# A nanobody against N-acetylglutamate synthase

How do you grip a surface where greasy side chains lie among polar loops and exposed backbone? Covering hydrocarbon pays, but every polar group that loses its water needs a new partner. That is our problem with N-acetylglutamate synthase from Flavobacteriaceae. All the structures and outcomes we discuss are computed, and none is confirmed by experiment.

Here is the target: MSKNSEVSSSAVFGYKQEGSIITCAYRDSSIISGHLIGLVENDGSINMRYHQINANGELMTGICNSTPEIMLNGKIRLHEKWQWTSGNLSKGTSVLEEI

And our starting nanobody: QVQLVESGGGLVQAGDSLRLSCAASGRISDIFAVAWFRQAPGKEREFVAAIFWGSDITYYADSVRGRFTISKDNAKNTVNLRMNSLKSEDTAIYYCAARKFRLSGALNDERNYDYWGQGTQVTVSS

Structure prediction before any mutation:
């Protein structure tokens, strides 16, 4: 239920970018170690794959697709649809906002 | 690297319409978004409008919303700004700017734009 909600909004903005390719290594209190790779599409959407070791020591993998929205202050908000490809294969959504 | 060239500026009367164009060339695959900024005499440069290069997502400053329309012509690699109901306070040098993709950085902040044109003058007389 809370798989991608384990990632704080600030963790996403530590990405590295080469052209359309985005990578990010991340961690927080719920994630011992995580990594994603993604492709930025022409419309600003991002197609991502991720894998992480959670606080329970479980290796989890998933897919995530995000779409951008421009907030009233001009900053970008990402609407994410994610699905685990390991474990119970559950799906969910999340929203990431630039702080 | 990306080159941007603005055109379409000129002298018009209040209430008139004008269309600006921004032609992009070079490594245009780097472009994520294109924006127009403007600078009136004695004032700071201010945001006008932005459009995503690969979609129809647009964003407008409050002062121009409903009067200006930003659009793109993919066949010509151009971004257009149609300015209707022009007012004397719209008098400014209009700059085209383009930015690479970044997860952060507000679209209305000029510091987040990587490539800039030389500008085109718009003068609205009353």
């Amino acid at each position: 239920m809370s798989k991608n909600s384990e990632v704080s909004s600030s963790a996403v903005f530590g990405y590295k970018q080469e052209g359309s390719i985005i990578t990010c290594a991340y961690r927080d209190s719920s994630i011992i170690s995580g990594h994603l790779i993604g492709l930025v599409e022409n419309d600003g959407s991002i197609n991502m794959r991720y894998h992480q070791i959670n606080a329970n020591g479980e290796l989890m993998t998933g897919i995530c697709n995000s779409t951008p929205e421009i907030m009233l202050n001009g900053k970008i908000r990402l609407h994410e649809k994610w699905q685990w490809t390991s474990g119970n294969l559950s799906k969910g959504t999340s929203v990431l906002e630039e702080i | 690297q990306v080159q941007l060239v603005e055109s379409g500026g000129g002298l018009v009367q209040a209430g008139d319409s004008l269309r600006l164009s921004c032609a992009a060339s070079g490594r245009i695959s780097d472009i994520f978004a294109v924006a127009w900024f403007r600078q009136a005499p004695g004032k700071e440069r201010e945001f006008v409008a932005a459009i995503f290069w690969g979609s129809d997502i647009t964003y407008y400053a409050d002062s121009v919303r409903g009067r200006f329309t930003i659009s793109k012509d993919n066949a010509k690699n151009t971004v257009n700004l149609r300015m209707n109901s022009l007012k004397s306070e719209d008098t400014a040098i209009y700059y085209c700017a383009a930015r690479k993709f970044r997860l952060s950085g507000a679209l209305n902040d000029e510091r987040n734009y990587d490539y800039w044109g030389q500008g085109t003058q718009v003068t609205v007389s009353s």

We number each chain sequentially, without an antibody scheme. Initially, all three binding loops take part. Phe32 in CDR1 rests on target Gly44 and Ile76. In CDR2, Phe52, Ile57 and Tyr59 gather around target Ile70, while CDR3 hydrogen-bonds to target Gln17, Asn73, Gly74 and Glu98. Each round mutates the running best and is compared with it.

## CDR3 around target Gly74

We begin with A106D. Its predicted effect on affinity is severely detrimental. Binder Ala106 lies against target Gly74 and Lys75, and with aspartate there, the nanobody cannot be placed reliably. Burying a carboxylate probably costs too much, even beside a lysine. We keep the starting design.

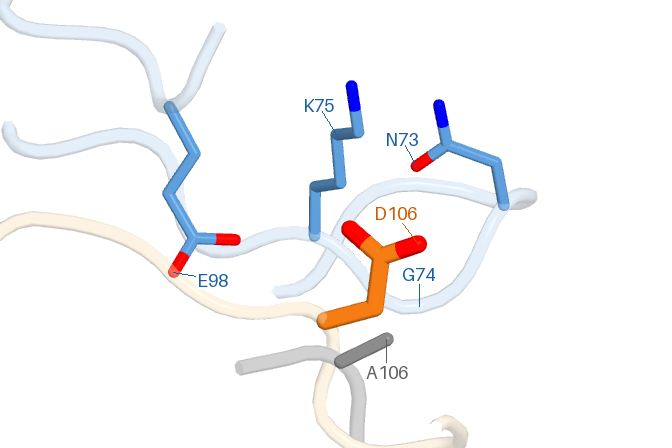
A106D near target Asn73, Gly74, Lys75 and Glu98, with the old side chain gray, the new one orange and the target's residues blue. In every panel, a dashed line is a polar contact in that particular model; a bond that most other predictions lack is treated as absent in the text.

In round two, the L103F+A106S variant should bind far less tightly than the running best. Binder Leu103 touches target Tyr15 beforehand, and no trustworthy arrangement emerges afterward. The ring at 103 may be too bulky, or the hydroxyl at 106 unwelcome against target Gly74. We cannot separate the two, and keep neither.

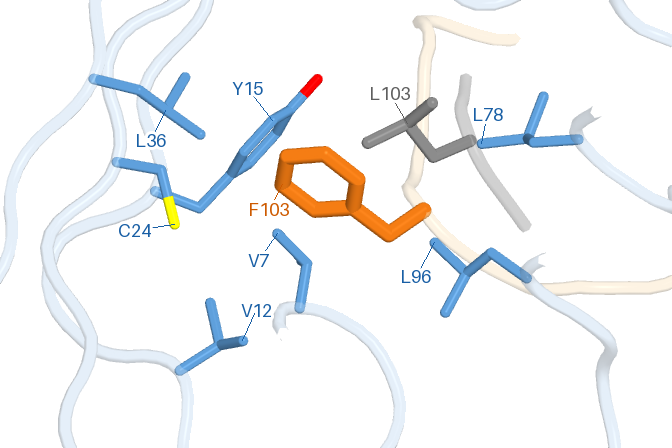
L103F among target residues including Tyr15, Leu36 and Leu78.

After L107F, in round three, the predicted affinity is higher. Like the leucine, binder Phe107 touches target Ile70 and makes a backbone-to-backbone hydrogen bond with target Gly74, but it also reaches target Ile76. The larger ring plausibly covers this hydrophobic patch better, although binder Phe101 loses target Ile46. We carry L107F forward.

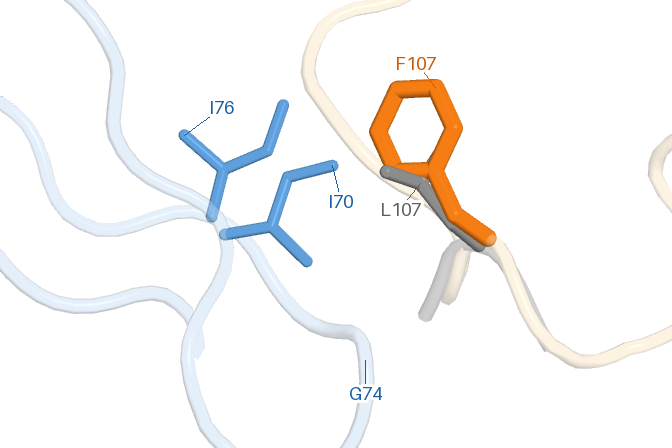
L107F beside target Ile70, Gly74 and Ile76.

## The surface around target Val40

Round four brings S55G+F101T, and the expected effect on affinity is beneficial. In CDR2, Ser55 leans on target Asp43, whereas glycine only grazes it. In CDR3, Thr101 keeps the backbone hydrogen bond to target Gln17 and the contact with Val40, and now lies against target Gly19.

Meanwhile, binder Phe32 gains target Val40, and binder Phe52 gains target Asp43 and Gly44. Binder Ile57 and Asn108 lose their holds on target Ile70 and Asn73, respectively. Smaller side chains may let the loops settle differently, but neither mutation earns the credit alone. Both stay.

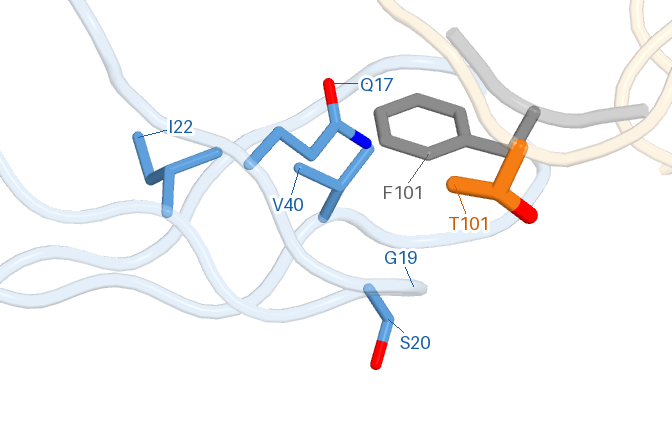
F101T near target Gln17, Gly19, Ile22 and Val40.

In round five, the F32L variant should bind about as well as the running best. Binder Phe32 covers target Val40 and Gly44, while leucine merely brushes that region. New hydrogen bonds, from binder Ile31 to target Asn42 and from binder Thr101 to target Gly19, may compensate. We retain Phe32.

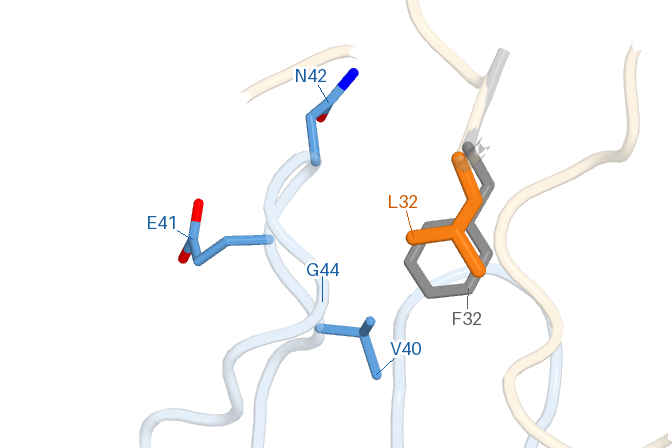
F32L beside target Val40, Glu41, Asn42 and Gly44.

## Target Ile70 and its surroundings

After F107K, in round six, the computed affinity is much lower. Binder Phe107 sits on target Ile70, and the lysine variant finds no convincing position. A charged amine is probably a poor partner for that hydrocarbon surface, so Phe107 stays.

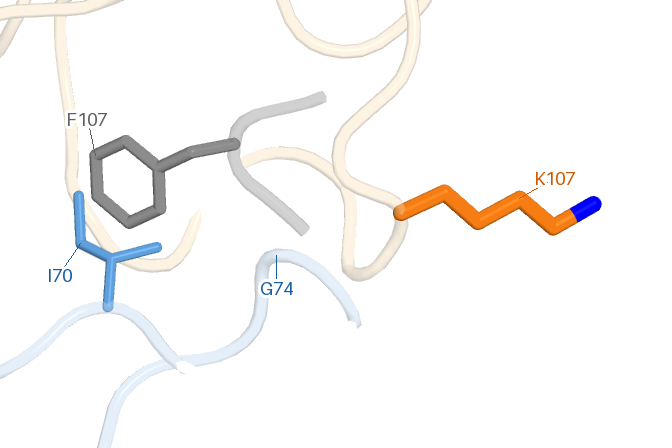
F107K laid onto the earlier design's pose, with target Ile70 and Gly74.

Round seven is F52L+F107L, with a predicted effect on affinity that is detrimental. Binder Leu52 keeps target Pro68 and Ile70 but loses Asp43 and Gly44. Binder Leu107 preserves the Ile70 contact and the backbone bond, yet undoes our earlier gain. Both leucines may cover less than the rings do, and we discard the pair.

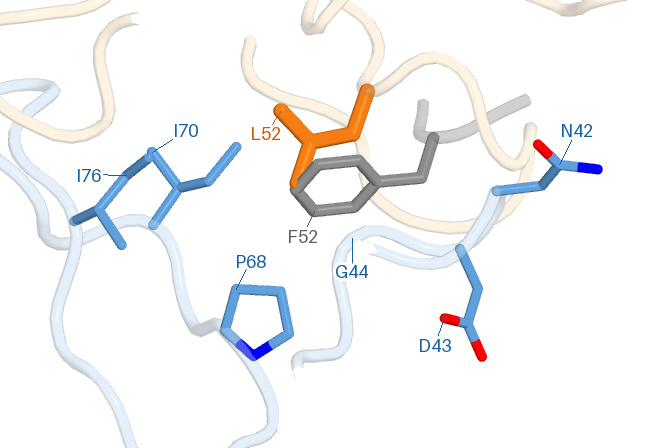
F52L near target Asp43, Gly44, Pro68 and Ile70.

In round eight, the F52K variant should bind far more weakly than the running best. The binder's ring spans target Asp43, Gly44, Pro68 and Ile70; with lysine, the binding geometry is uncertain. You might hope for a salt bridge to that aspartate, but nonpolar coverage seems to matter more. Phe52 remains.

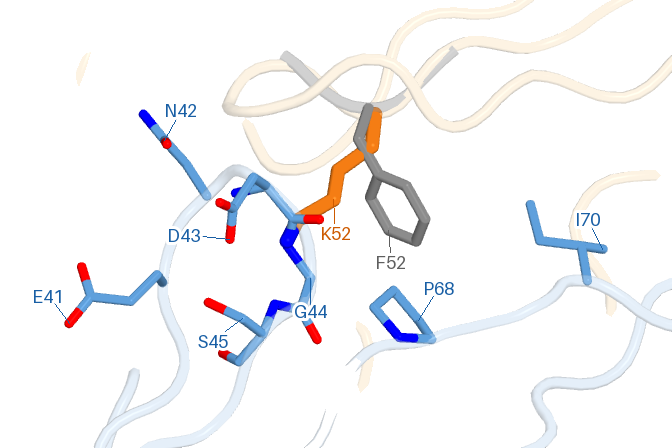
F52K laid onto the earlier design's pose, with target Asp43, Gly44, Pro68 and Ile70.

After G54F+F107N, in round nine, the expected affinity is far lower. Binder Gly54 and Phe107 pair their backbones with target Asn42 and Gly74, respectively, and the variant gives no dependable structure for comparison. A polar residue facing target Ile70 would echo the lysine result, although bulk at 54 could contribute. We take neither.

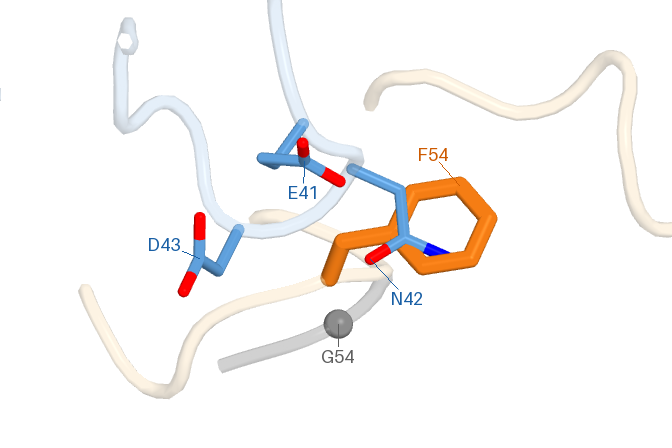
G54F laid onto the earlier design's pose, with target Glu41, Asn42 and Asp43.

## CDR3 between target Gln17 and Ile76

Round ten pairs L103Y+A106G, and the modelled effect on affinity is strongly detrimental. Binder Leu103 by now touches target Val40 and Ile46. Tyrosine adds target Ile76 and Leu78, plus a hydrogen bond to the Gly44 backbone. However, binder Gly106 hardly meets target Gly74, and binder Thr101 loses its bond to target Gln17. Removing alanine's methyl may loosen the loop, but the contacts do not settle the cause. The running best stands.

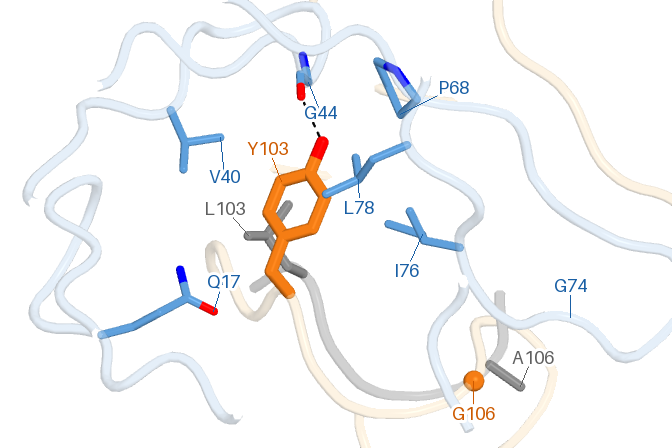
L103Y+A106G with target Gln17, Val40, Gly44, Gly74, Ile76 and Leu78.

In round eleven, the R102L variant should bind more tightly than the running best. Binder Arg102 only skims target Gln17. Leucine hydrogen-bonds to it through the backbone and nestles against target Val40, Gly44, Ile46, Pro68 and Ile76. Binder Thr101 gives up its own Gln17 bond, and both it and binder Phe32 release target Val40. The likely gain comes from a hydrophobic side chain filling a hydrophobic hollow. We adopt R102L.

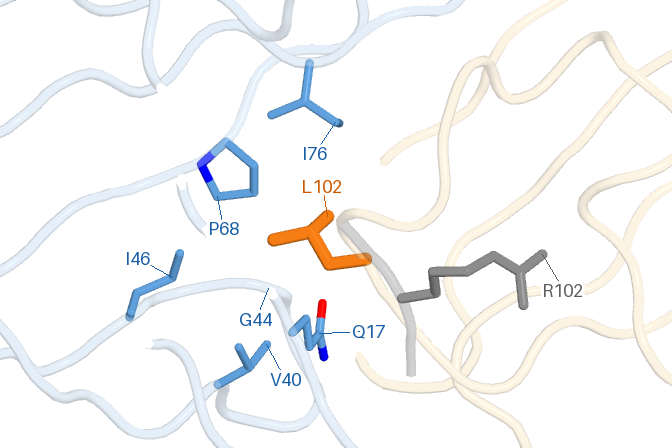
R102L with target Gln17, Val40, Gly44, Ile46, Pro68 and Ile76.

After L102I, in round twelve, the predicted affinity is lower. Binder Ile102 keeps the backbone bond and most of leucine's neighbours, but misses target Ile46. These side chains are isomers, so shape is the probable explanation: leucine branches farther from the backbone. We stay with Leu102.

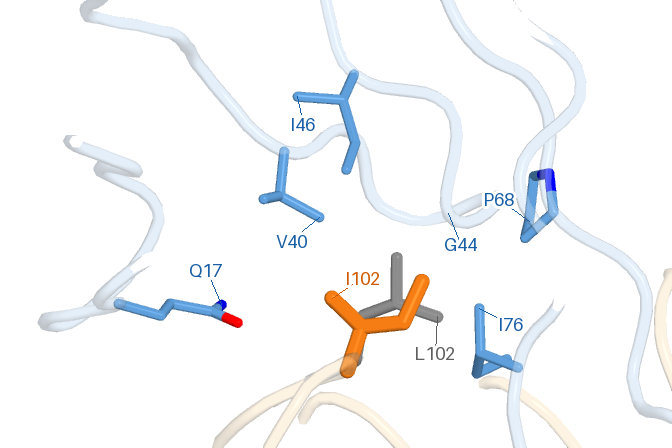
L102I among target Val40, Ile46, Pro68 and Ile76.

## The CDR2 rim and the middle of CDR3

Round thirteen is G54H+I57L, and essentially no effect on affinity is expected. Binder Gly54 now makes only glancing contact with target Asn42, and histidine rests against it. Binder Leu57 keeps target Pro68 but loses Ile70. These changes may cancel, or both may matter little. Neither is carried forward.

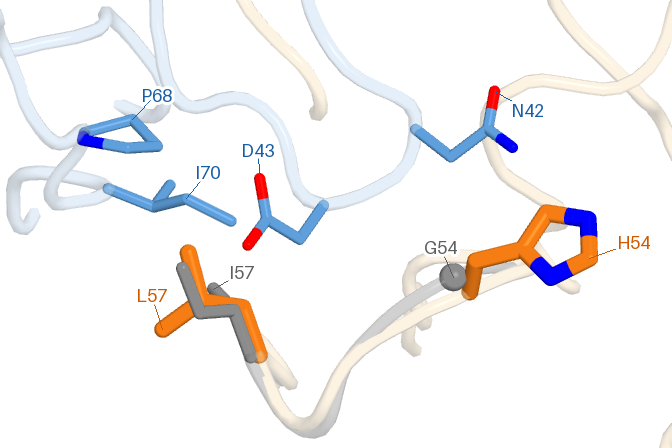
G54H+I57L beside target Asn42, Asp43, Pro68 and Ile70.

In round fourteen, the L102W+L103E variant should bind much less tightly than the running best. Binder Leu102 occupies its hollow, and Leu103 now lies on target Phe13, Tyr15 and Ile76. With both replaced, no credible complex emerges. Tryptophan may be too large, glutamate too polar, or both, and we keep the leucines.

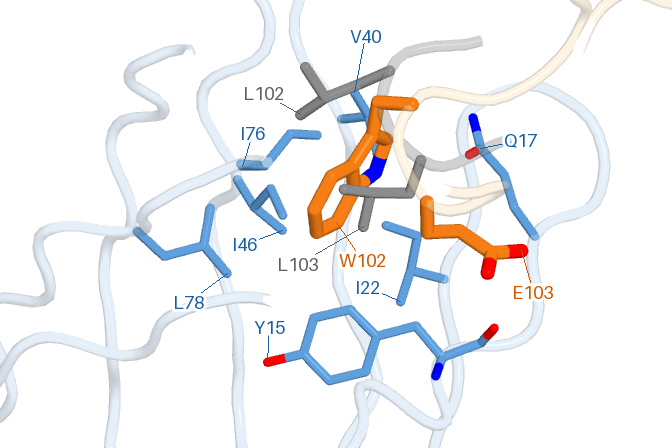
L102W+L103E near target Tyr15, Gln17, Val40, Ile46 and Ile76.

After I57Y, in round fifteen, the computed affinity is about the same. Binder Tyr57 trades target Pro68 for Glu69, still touches Ile70, and hydrogen-bonds to its backbone. Binder Tyr59, though, stops packing against target Leu72. The new bond may just replace one with water. Ile57 stays.

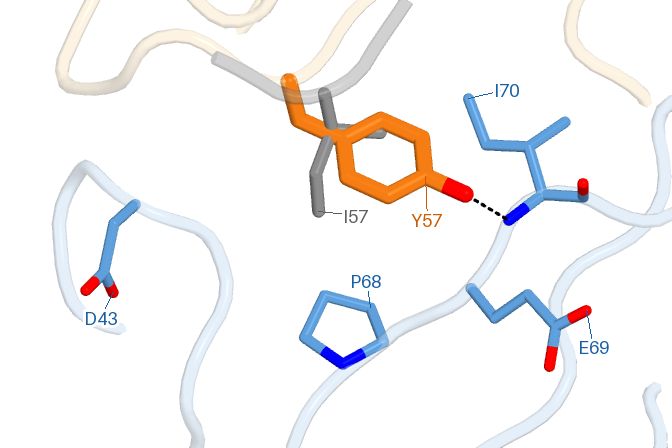
I57Y with target Asp43, Pro68, Glu69 and Ile70.

## CDR3 beside target Glu98

Round sixteen brings S104L+N108P, and the predicted effect on affinity is heavily detrimental. Binder position 104 scarcely reaches target Glu98 with either side chain. Binder Pro108 touches target Gly74 but lacks asparagine's hydrogen bond to the target Asn73 backbone. Binder Leu102 also loses target Val40 and Gly44, suggesting a distorted loop, though either mutation could be responsible. We drop both.

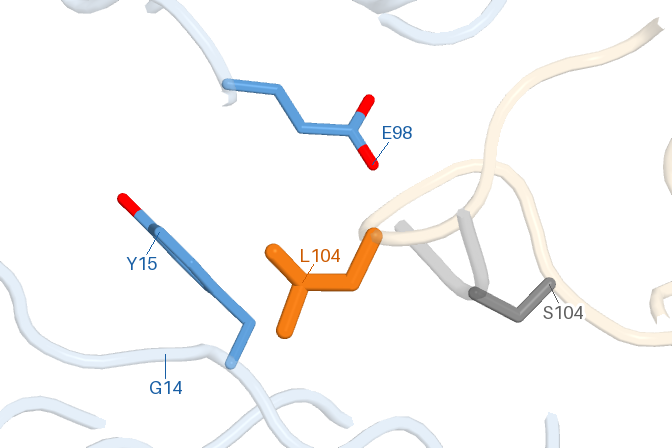
S104L with the old binder laid onto the new pose, near target Gly14, Tyr15 and Glu98.

In round seventeen, the G105H variant should bind far less tightly than the running best. The binder's backbone bond from position 105 to target Glu98 survives. Yet despite new contacts elsewhere, binder Leu102 again loses target Val40 and Gly44, and binder Phe32 loses Gly44 too. Glycine may permit a turn that seats the whole loop, and we keep it.

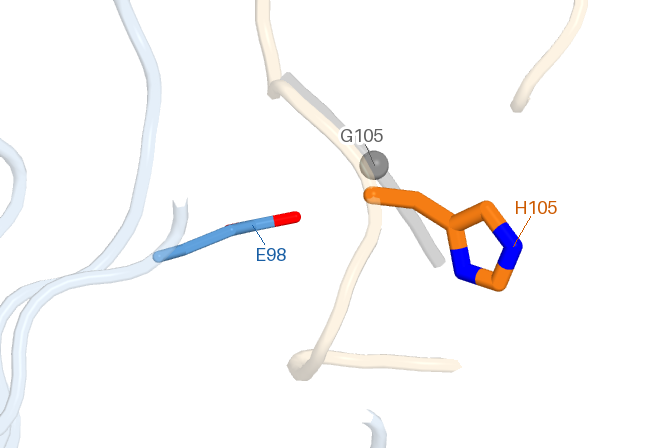
G105H beside target Glu98.

## The whole interface

Our overall best carries S55G+F101T+R102L+L107F. It is predicted to bind far better than the starting design, with a confidently modelled interface.

Its sequence is: QVQLVESGGGLVQAGDSLRLSCAASGRISDIFAVAWFRQAPGKEREFVAAIFWGGDITYYADSVRGRFTISKDNAKNTVNLRMNSLKSEDTAIYYCAARKTLLSGAFNDERNYDYWGQGTQVTVSS

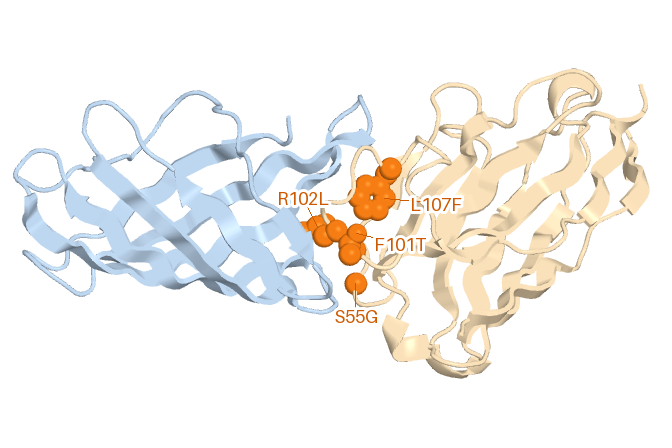
The final complex, with the target pale blue, the binder pale orange and side chains that differ from the start as orange spheres.

So what does this target want? The predictions favor nonpolar side chains of the appropriate shape. They prefer leucine to isoleucine or arginine at binder position 102, amid target Val40, Ile46, Pro68 and Ile76. They favor phenylalanines at binder positions 52 and 107 around target Ile70, and retain binder Leu103 against target Phe13 and Tyr15. Binder Gly55 and Thr101 are supported only as a pair.

Hydrogen bonds involving backbone frame this packing: binder Tyr59 and Phe107 to target Gly74, both CDR3 leucines to target Gln17, binder Gly105 to target Glu98, and binder Asn108 to target Asn73.

On the binder, the predictions favor keeping Gly105 and Ala106 and avoiding the charges tried at 52, 106 and 107, while positions 32, 54 and 57 look more forgiving. They also warn against mutations that add contacts at the expense of the way CDR3 sits.